# Designing a minibinder against RuvC

The target is the bacterial crossover junction endodeoxyribonuclease RuvC.

Target sequence: MIILGIDPGTATTGFAVLEKEGKRVTILEYGVITTRAGVDFSDRLVQIGTDLSEIIDTYRPTICGMERLFFLRNVTNGIDVAQAKGVMIYILATRGIPLIEYTPLQVKAGIAGNGFAKKPQVQKALKMLLGLTEIPKPDDAADALAIAYLTSLKIK

Starting binder sequence: NDPDIEILEVTRQIVPDPDDPSRRRTRTIIRARRGGIEGYMVLEGPHSDEAARALFARLLRRWRRQRQ

Modelled complex:
Amino acid sequence: MIILGIDPGTATTGFAVLEKEGKRVTILEYGVITTRAGVDFSDRLVQIGTDLSEIIDTYRPTICGMERLFFLRNVTNGIDVAQAKGVMIYILATRGIPLIEYTPLQVKAGIAGNGFAKKPQVQKALKMLLGLTEIPKPDDAADALAIAYLTSLKIK
Amino acid sequence: NDPDIEILEVTRQIVPDPDDPSRRRTRTIIRARRGGIEGYMVLEGPHSDEAARALFARLLRRWRRQRQ
Repeated sequence: MIILGIDPGTATTGFAVLEKEGKRVTILEYGVITTRAGVDFSDRLVQIGTDLSEIIDTYRPTICGMERLFFLRNVTNGIDVAQAKGVMIYILATRGIPLIEYTPLQVKAGIAGNGFAKKPQVQKALKMLLGLTEIPKPDDAADALAIAYLTSLKIK
Repeated sequence: NDPDIEILEVTRQIVPDPDDPSRRRTRTIIRARRGGIEGYMVLEGPHSDEAARALFARLLRRWRRQRQ
């Protein structure tokens, strides 16, 4: 079973692809989708959609996990991310890939055992759970790995 | 030789075996760029830089052909 995790963004979107066989979870790929500075927003969305489609077509995930958006202070950036997330959801839906969304609290609780854990605590727990020698960089990729791992725990 | 793909680094990691923590296994990590994707592809086992590059290129060519 192939699991995709996504940490949505405009300039940078985190992704992670895991394989689950029984209880064993292994990493196939993780990283980021980036868009170039100075490109119109619609062209950035096209880049995000093209690159996400490449990942999906390469691995054929059967389920996707994604962080639910919320924002408290920066409405303009939140709207841009919501539009990018809309493109990602469209692509997943047209390929018949079920989506599970998580709040930041759910990710922290599921990975670190504490919904109020700080980012370093979550990353340290993730490192142990995935058998990594170092915490993944950049943070967006680490967040996507956490989302994908949490999704792997919710399926058989 | 795919001009859309740039392999940036190949490394190897020794990690605990998930089935037996007293045992070790090797992963080979390929850091690569394709389109706007900057990713770390993970291969099981020790692979030379040359072998890892060849496997990575063959995998991506196969997947892209299947899409067409």

All structures and binding effects here are computed rather than measured, and they may be mistaken.

## Trial 1: G39S

The G39S variant is predicted to bind better than the starting design. Glycine 39, in the binder's third strand, only grazes the target's F15, E29, Y30 and G31. Serine rests against F15 and E29 and hydrogen-bonds to E29, so it plausibly fills a small space while offering the carboxylate a donor. The binder's helix also gains contacts, L60 with target T58 and W63 with target I2 and L28. This variant becomes the template, the design on which further substitutions are made.

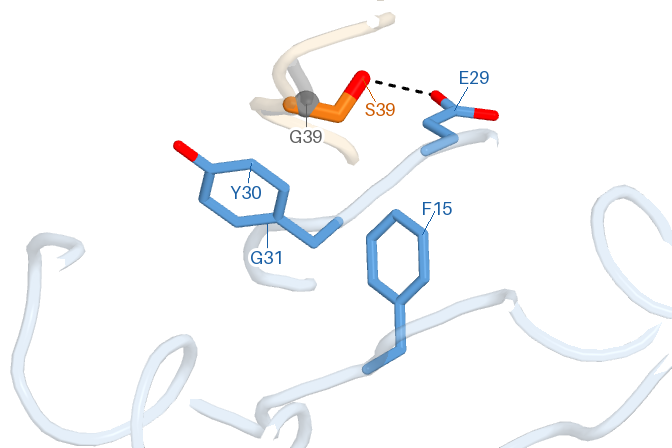
G39S near target F15, E29, Y30 and G31, with the old side chain in gray, the new one in orange and target residues in blue. Here and below, any dashes link polar atoms that lie close in one sampled model; the description keeps to bonds found in a majority of the models.

## Trial 2: I37A/R64E

As a result of I37A/R64E, much of the predicted affinity is lost. In the third strand, I37 lies against the target's F15, D51, E54 and I55, a surface that alanine can hardly reach. On the binder's helix, R64 forms a salt bridge with target E54 and contacts D57 and T58, whereas glutamate finds no lasting partner. Lost nonpolar packing and a negative charge near acidic residues are both plausible causes, and the trial cannot separate them. The template stays.

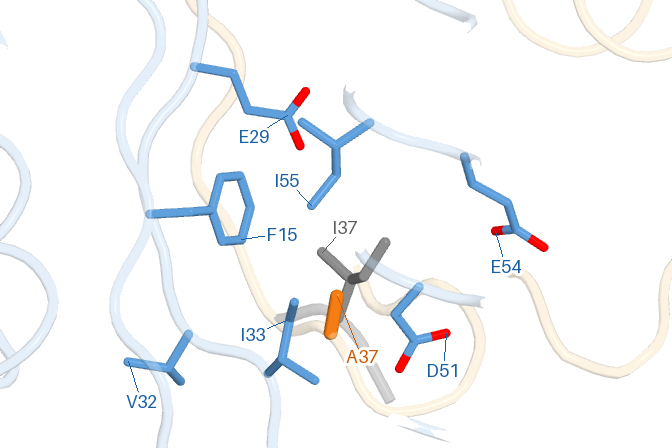
I37A with target F15, D51, E54 and I55 among the surrounding residues.

## Trial 3: F56Y

When F56Y is introduced, the modelled complex is about as tight as before. F56, on the binder's helix, only brushes target E29, and tyrosine makes no persistent contact with the target. The added hydroxyl apparently has little to do at the interface, and the template keeps phenylalanine.

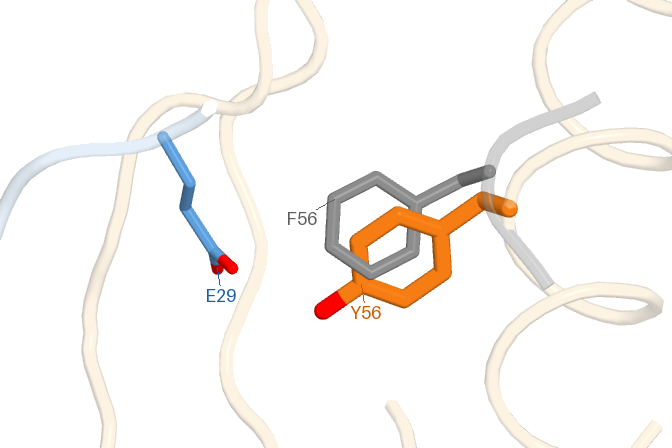
F56Y shown with target E29.

## Trial 4: Y40D

Against RuvC, Y40D makes for a worse predicted binder. Y40 pairs the binder's third strand with target Y30 through backbone hydrogen bonding, and its ring lies against that residue. Aspartate keeps the pairing, still touches Y30 and even adds a hydrogen bond to it. That bond probably cannot repay the loss of a broad aromatic face and the cost of partly burying a charge. Tyrosine stays.

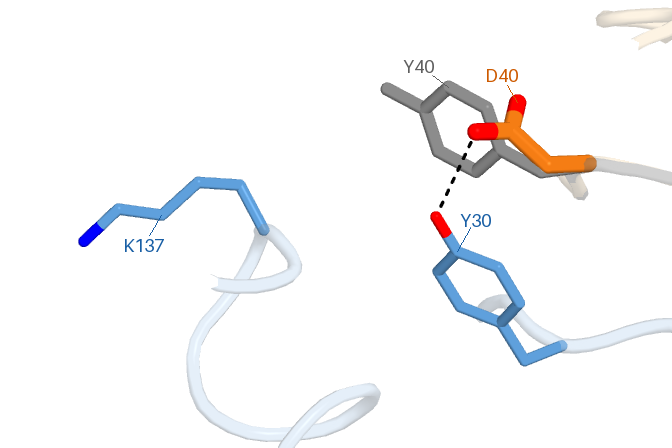
Y40D beside target Y30 and K137.

## Trial 5: R67F

The R67F variant looks, in the prediction, like a worse binder than the template. R67, at the end of the binder's helix, sits close to the like-charged target R60. Phenylalanine removes that apparent repulsion and settles against target Y59 and R60, so the contacts do not explain the loss. The substitution is dropped.

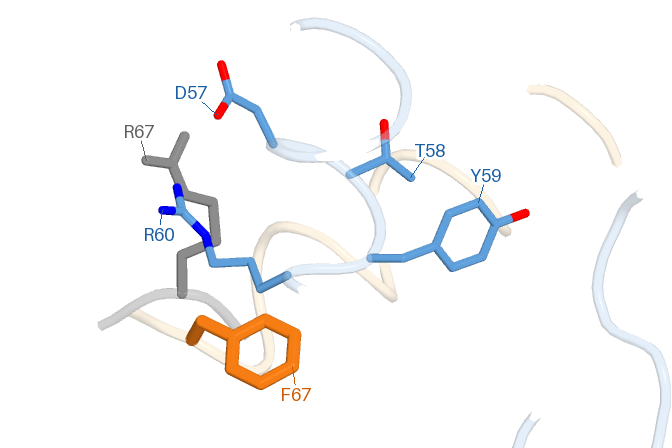
R67F near target D57, T58, Y59 and R60.

## Trial 6: Y40F

With Y40F, computed affinity is neither gained nor lost. Phenylalanine preserves both the backbone pairing and the side-chain contact with target Y30, although binder V42 loses its backbone bond to target L28. Taken with the aspartate result, this suggests that the ring matters at position 40 and the hydroxyl is dispensable. The template is unchanged.

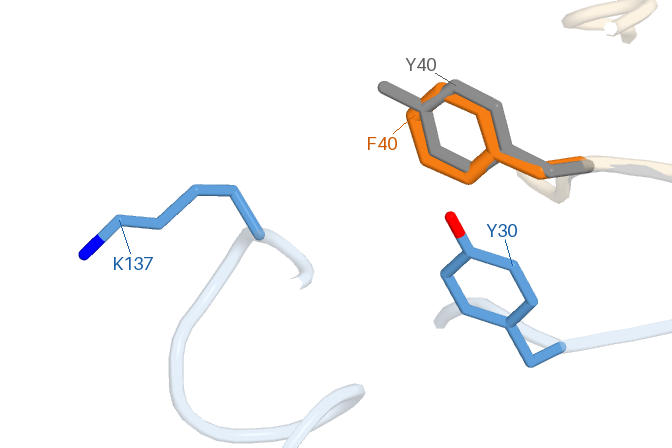
Y40F beside target Y30 and K137.

## Trial 7: R34K/L60V

When R34K/L60V is introduced, the predicted complex is weaker. From the binder's second strand, R34 forms salt bridges with target E29 and E54, while lysine retains only E29. On the helix, valine falls short of target T58, which L60 touches, and binder W63 loses contact with target I2, L28 and Y59. A new salt bridge from binder R67 to target E54 evidently does not compensate. Reduced reach at either position could be responsible, and neither substitution is kept.

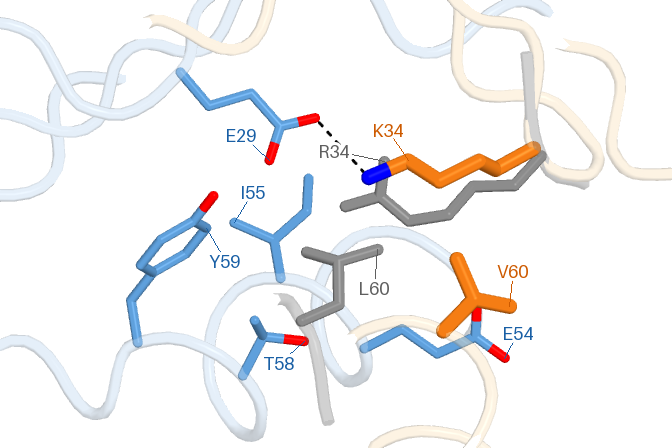
R34K/L60V with target E29, E54, I55, T58 and Y59.

## Trial 8: Y40W

Against the target, Y40W makes for an essentially unchanged binder in the model. Tryptophan keeps tyrosine's backbone and ring contacts with target Y30 and extends to G31 and P138. The site seems to have room for a larger aromatic, but the extra contact brings no clear benefit. Y40 remains.

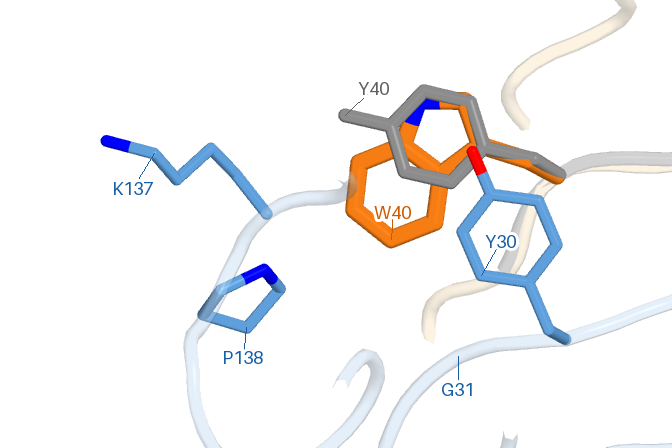
Y40W among target Y30, G31, K137 and P138.

## Trial 9: S39T

The S39T variant is predicted to be a far worse binder than the template. Threonine still hydrogen-bonds to target E29 and adds a bond to the backbone of Y30, but it loses serine's contact with F15. Binder L60 also loses touch with target T58. One reading is that the extra methyl group does not fit the small space between the two proteins, so a hydroxyl helps here only on a very compact side chain. Serine stays.

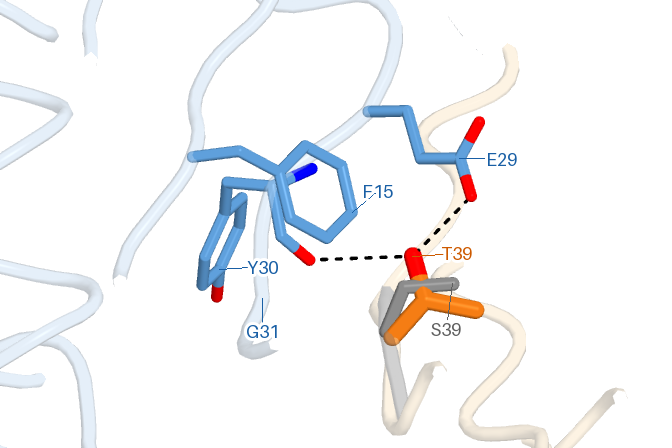
S39T near target F15, E29, Y30 and G31.

## Trial 10: M41V/V42Y

As a result of M41V/V42Y, predicted affinity is gained. Both positions lie in the third strand. M41 only skims the target's L28, E29 and Y59, whereas valine, a good strand former, sits against E29. V42 touches target I27 and pairs with the backbone of L28. Tyrosine keeps both interactions and also reaches Y30 and L132, plausibly covering more nonpolar surface.

Elsewhere, binder P18 meets target R24 and binder L59 meets target T58 and Y59, while binder W63 and R64 give up some contacts. Neither substitution can take sole credit, and both join S39 in the new template.

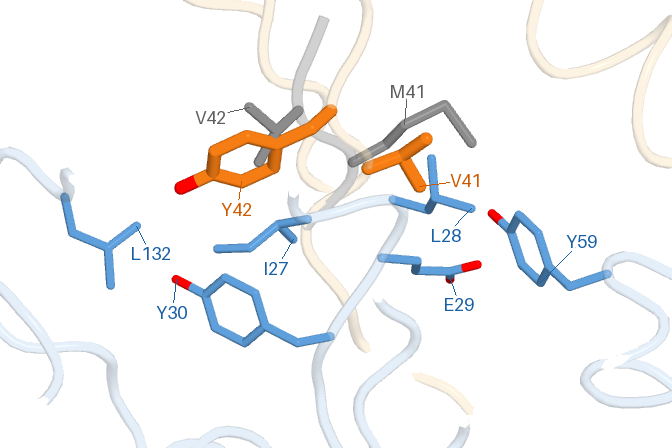
M41V/V42Y with target I27, L28, E29, Y30, Y59 and L132.

## Trial 11: Y40F/L59I

When Y40F/L59I is introduced, the computed complex is about as tight as the template's. Phenylalanine again reproduces tyrosine's contacts with target Y30. On the binder's helix, L59 touches target T58 and Y59, and isoleucine retains only Y59, which suggests that this particular contact with T58 contributes little. Neither substitution is carried forward.

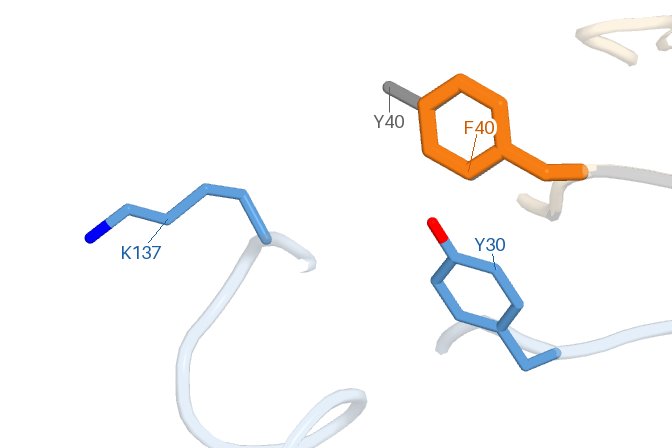
Y40F with target Y30 and K137.

## Trial 12: D19E/Y42F

Against RuvC, D19E/Y42F makes for a binder of similar predicted strength. In a binder loop, glutamate preserves D19's salt bridge with target R24 and also lies against that arginine, while neighbouring P18 loses contact with it. Phenylalanine at 42 keeps the backbone bond to target L28 and the contacts with I27, Y30 and L132, adding a packing contact with L28. Retaining the charge and the ring appears sufficient. The template stands.

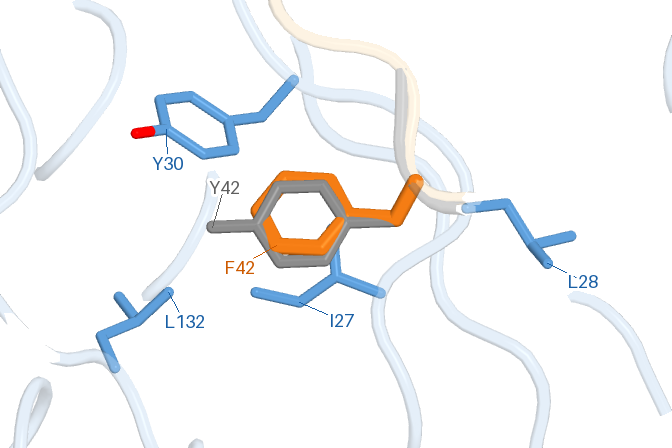
Y42F among target I27, L28, Y30 and L132.

## Trial 13: E38N

The E38N variant is modelled as neither a better nor a worse binder than the template. Position 38, in the third strand, meets the target through backbone hydrogen bonding with V32, which asparagine provides just as glutamate does. The side chain's charge therefore seems unimportant, and E38 is retained.

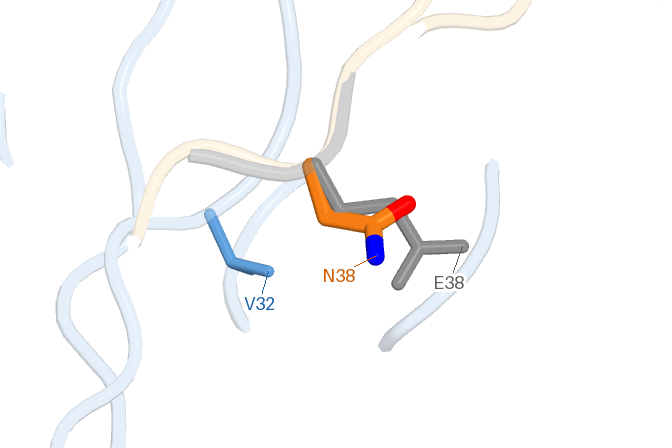
E38N opposite target V32.

## Trial 14: V41P/Y42E

With V41P/Y42E, predicted affinity falls sharply. Proline still touches target E29, as valine does, but it lacks a backbone NH and generally suits strands poorly. Glutamate at 42 holds on to target I27 and the L28 backbone but loses the ring's contacts with Y30 and L132. Binder R27 also loses its hydrogen bond to the backbone of target G131. Strand strain, a charge on a nonpolar patch, or both could account for the drop. The pair is discarded.

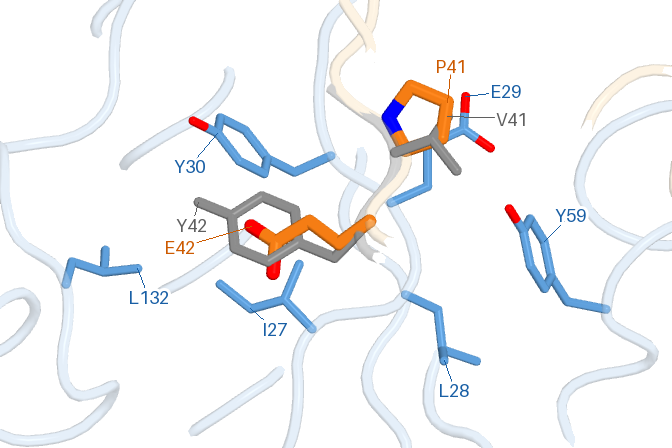
V41P/Y42E with target I27, L28, E29, Y30, Y59 and L132.

## Trial 15: Y40F

When Y40F is introduced alone into the current template, the modelled complex is no different in strength. The ring and backbone contacts with target Y30 persist, though binder P18 slips away from target R24. The hydroxyl again appears optional, now with an aromatic neighbour at position 42. The template keeps Y40.

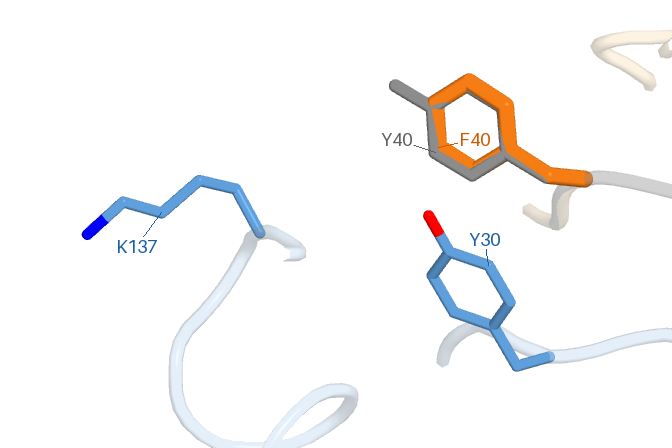
Y40F next to target Y30 and K137.

## Trial 16: G35R

Against the target, G35R leaves predicted binding about the same. G35, in the loop before the third strand, has only glancing contact with target Q47 and D51. Arginine forms salt bridges with D51 and E54, which suits this acidic helix. Exposed salt bridges often yield little once water is displaced and a long side chain is immobilized, and that may be the case here. Glycine stays.

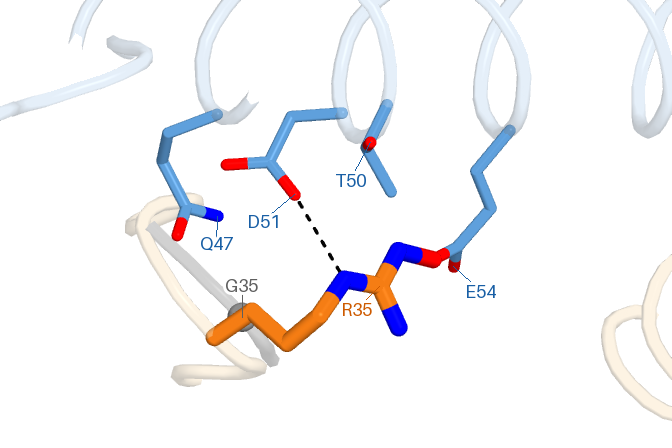
G35R near target Q47, T50, D51 and E54.

## Trial 17: G35I/V41H

The G35I/V41H variant is expected to bind far worse than the template. Isoleucine, like glycine, hardly reaches target Q47 and D51. Histidine keeps valine's contact with target E29 and adds a hydrogen bond, but binder L59 loses target T58 and Y59, and binder P18 loses target R24. The bulkier histidine may disturb the seating of the helix, or the branched isoleucine may strain a loop that tolerates arginine. The cause is unresolved, and neither is adopted.

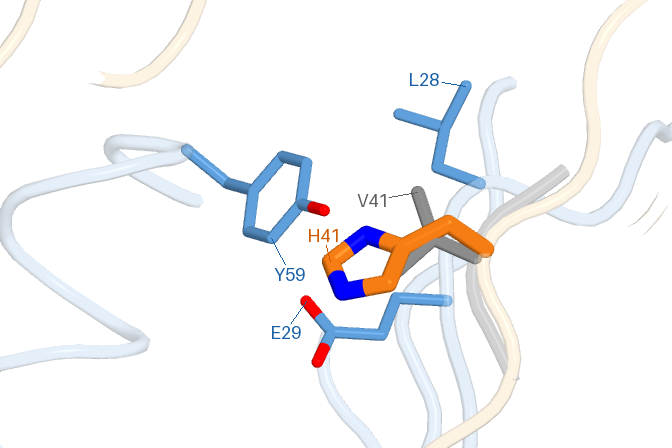
V41H with target L28, E29 and Y59.

## Trial 18: W63L

As a result of W63L, computed affinity is neither clearly gained nor lost. On the binder's helix, W63 lies against target D57, T58 and R60 and hydrogen-bonds to the backbone of T58. Leucine keeps only the contact with D57, so the tryptophan seems to contribute less than its size suggests. The template is unchanged.

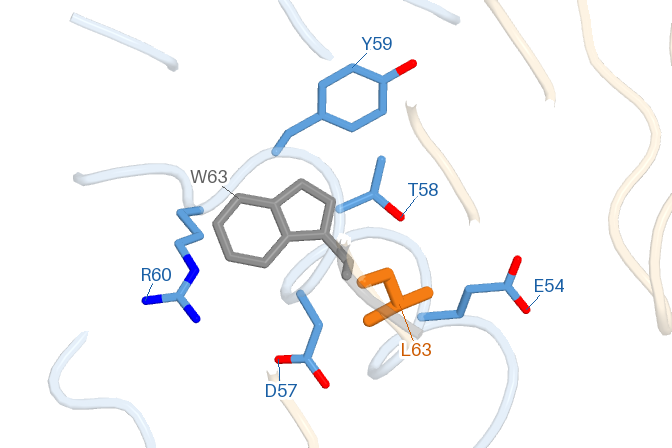
W63L near target E54, D57, T58, Y59 and R60.

## The best design

The best design is the template from trial 10, carrying G39S/M41V/V42Y. It is predicted to bind far better than the starting design, and its interface is modelled with confidence.

Final binder sequence: NDPDIEILEVTRQIVPDPDDPSRRRTRTIIRARRGGIESYVYLEGPHSDEAARALFARLLRRWRRQRQ

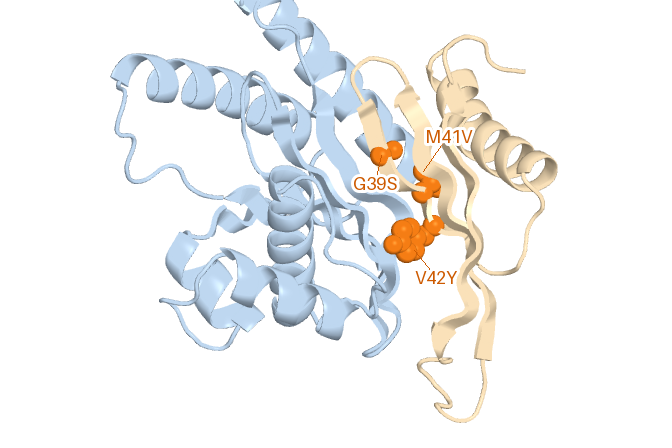
The whole final complex, with the target in pale blue, the binder in pale orange and side chains that differ from the start as orange spheres.

## What RuvC wants from a binder

The predictions favor an interface built on the binder's third strand and the loop leading into it, with the backbones of G36, E38, Y40 and Y42 pairing with target T34, V32, Y30 and L28. Along this strand they favor serine at 39, against target F15 and E29, and an aromatic ring at 40, where tyrosine, phenylalanine and tryptophan perform alike. On the evidence of paired substitutions, they also favor a sizeable nonpolar residue at 37, valine at 41, and an aromatic at 42 to cover target I27, Y30 and L132.

Around the strand, the favored design keeps R34 and R64 facing target E29 and E54, with R64 serving only the latter. It also keeps L60 against target T58, R67 at the helix end, and an acidic residue at 19 facing target R24. Positions 38, 56, 59 and 63 tolerate the replacements tried, as does 35 with arginine.

The predictions disfavor threonine at 39, aspartate at 40 and phenylalanine at 67. They also disfavor I37A/R64E, R34K/L60V, V41P/Y42E and G35I/V41H, without assigning blame within any pair. Added hydrogen bonds and salt bridges do not reliably improve predicted binding, and a close fit along the paired strand appears to matter more.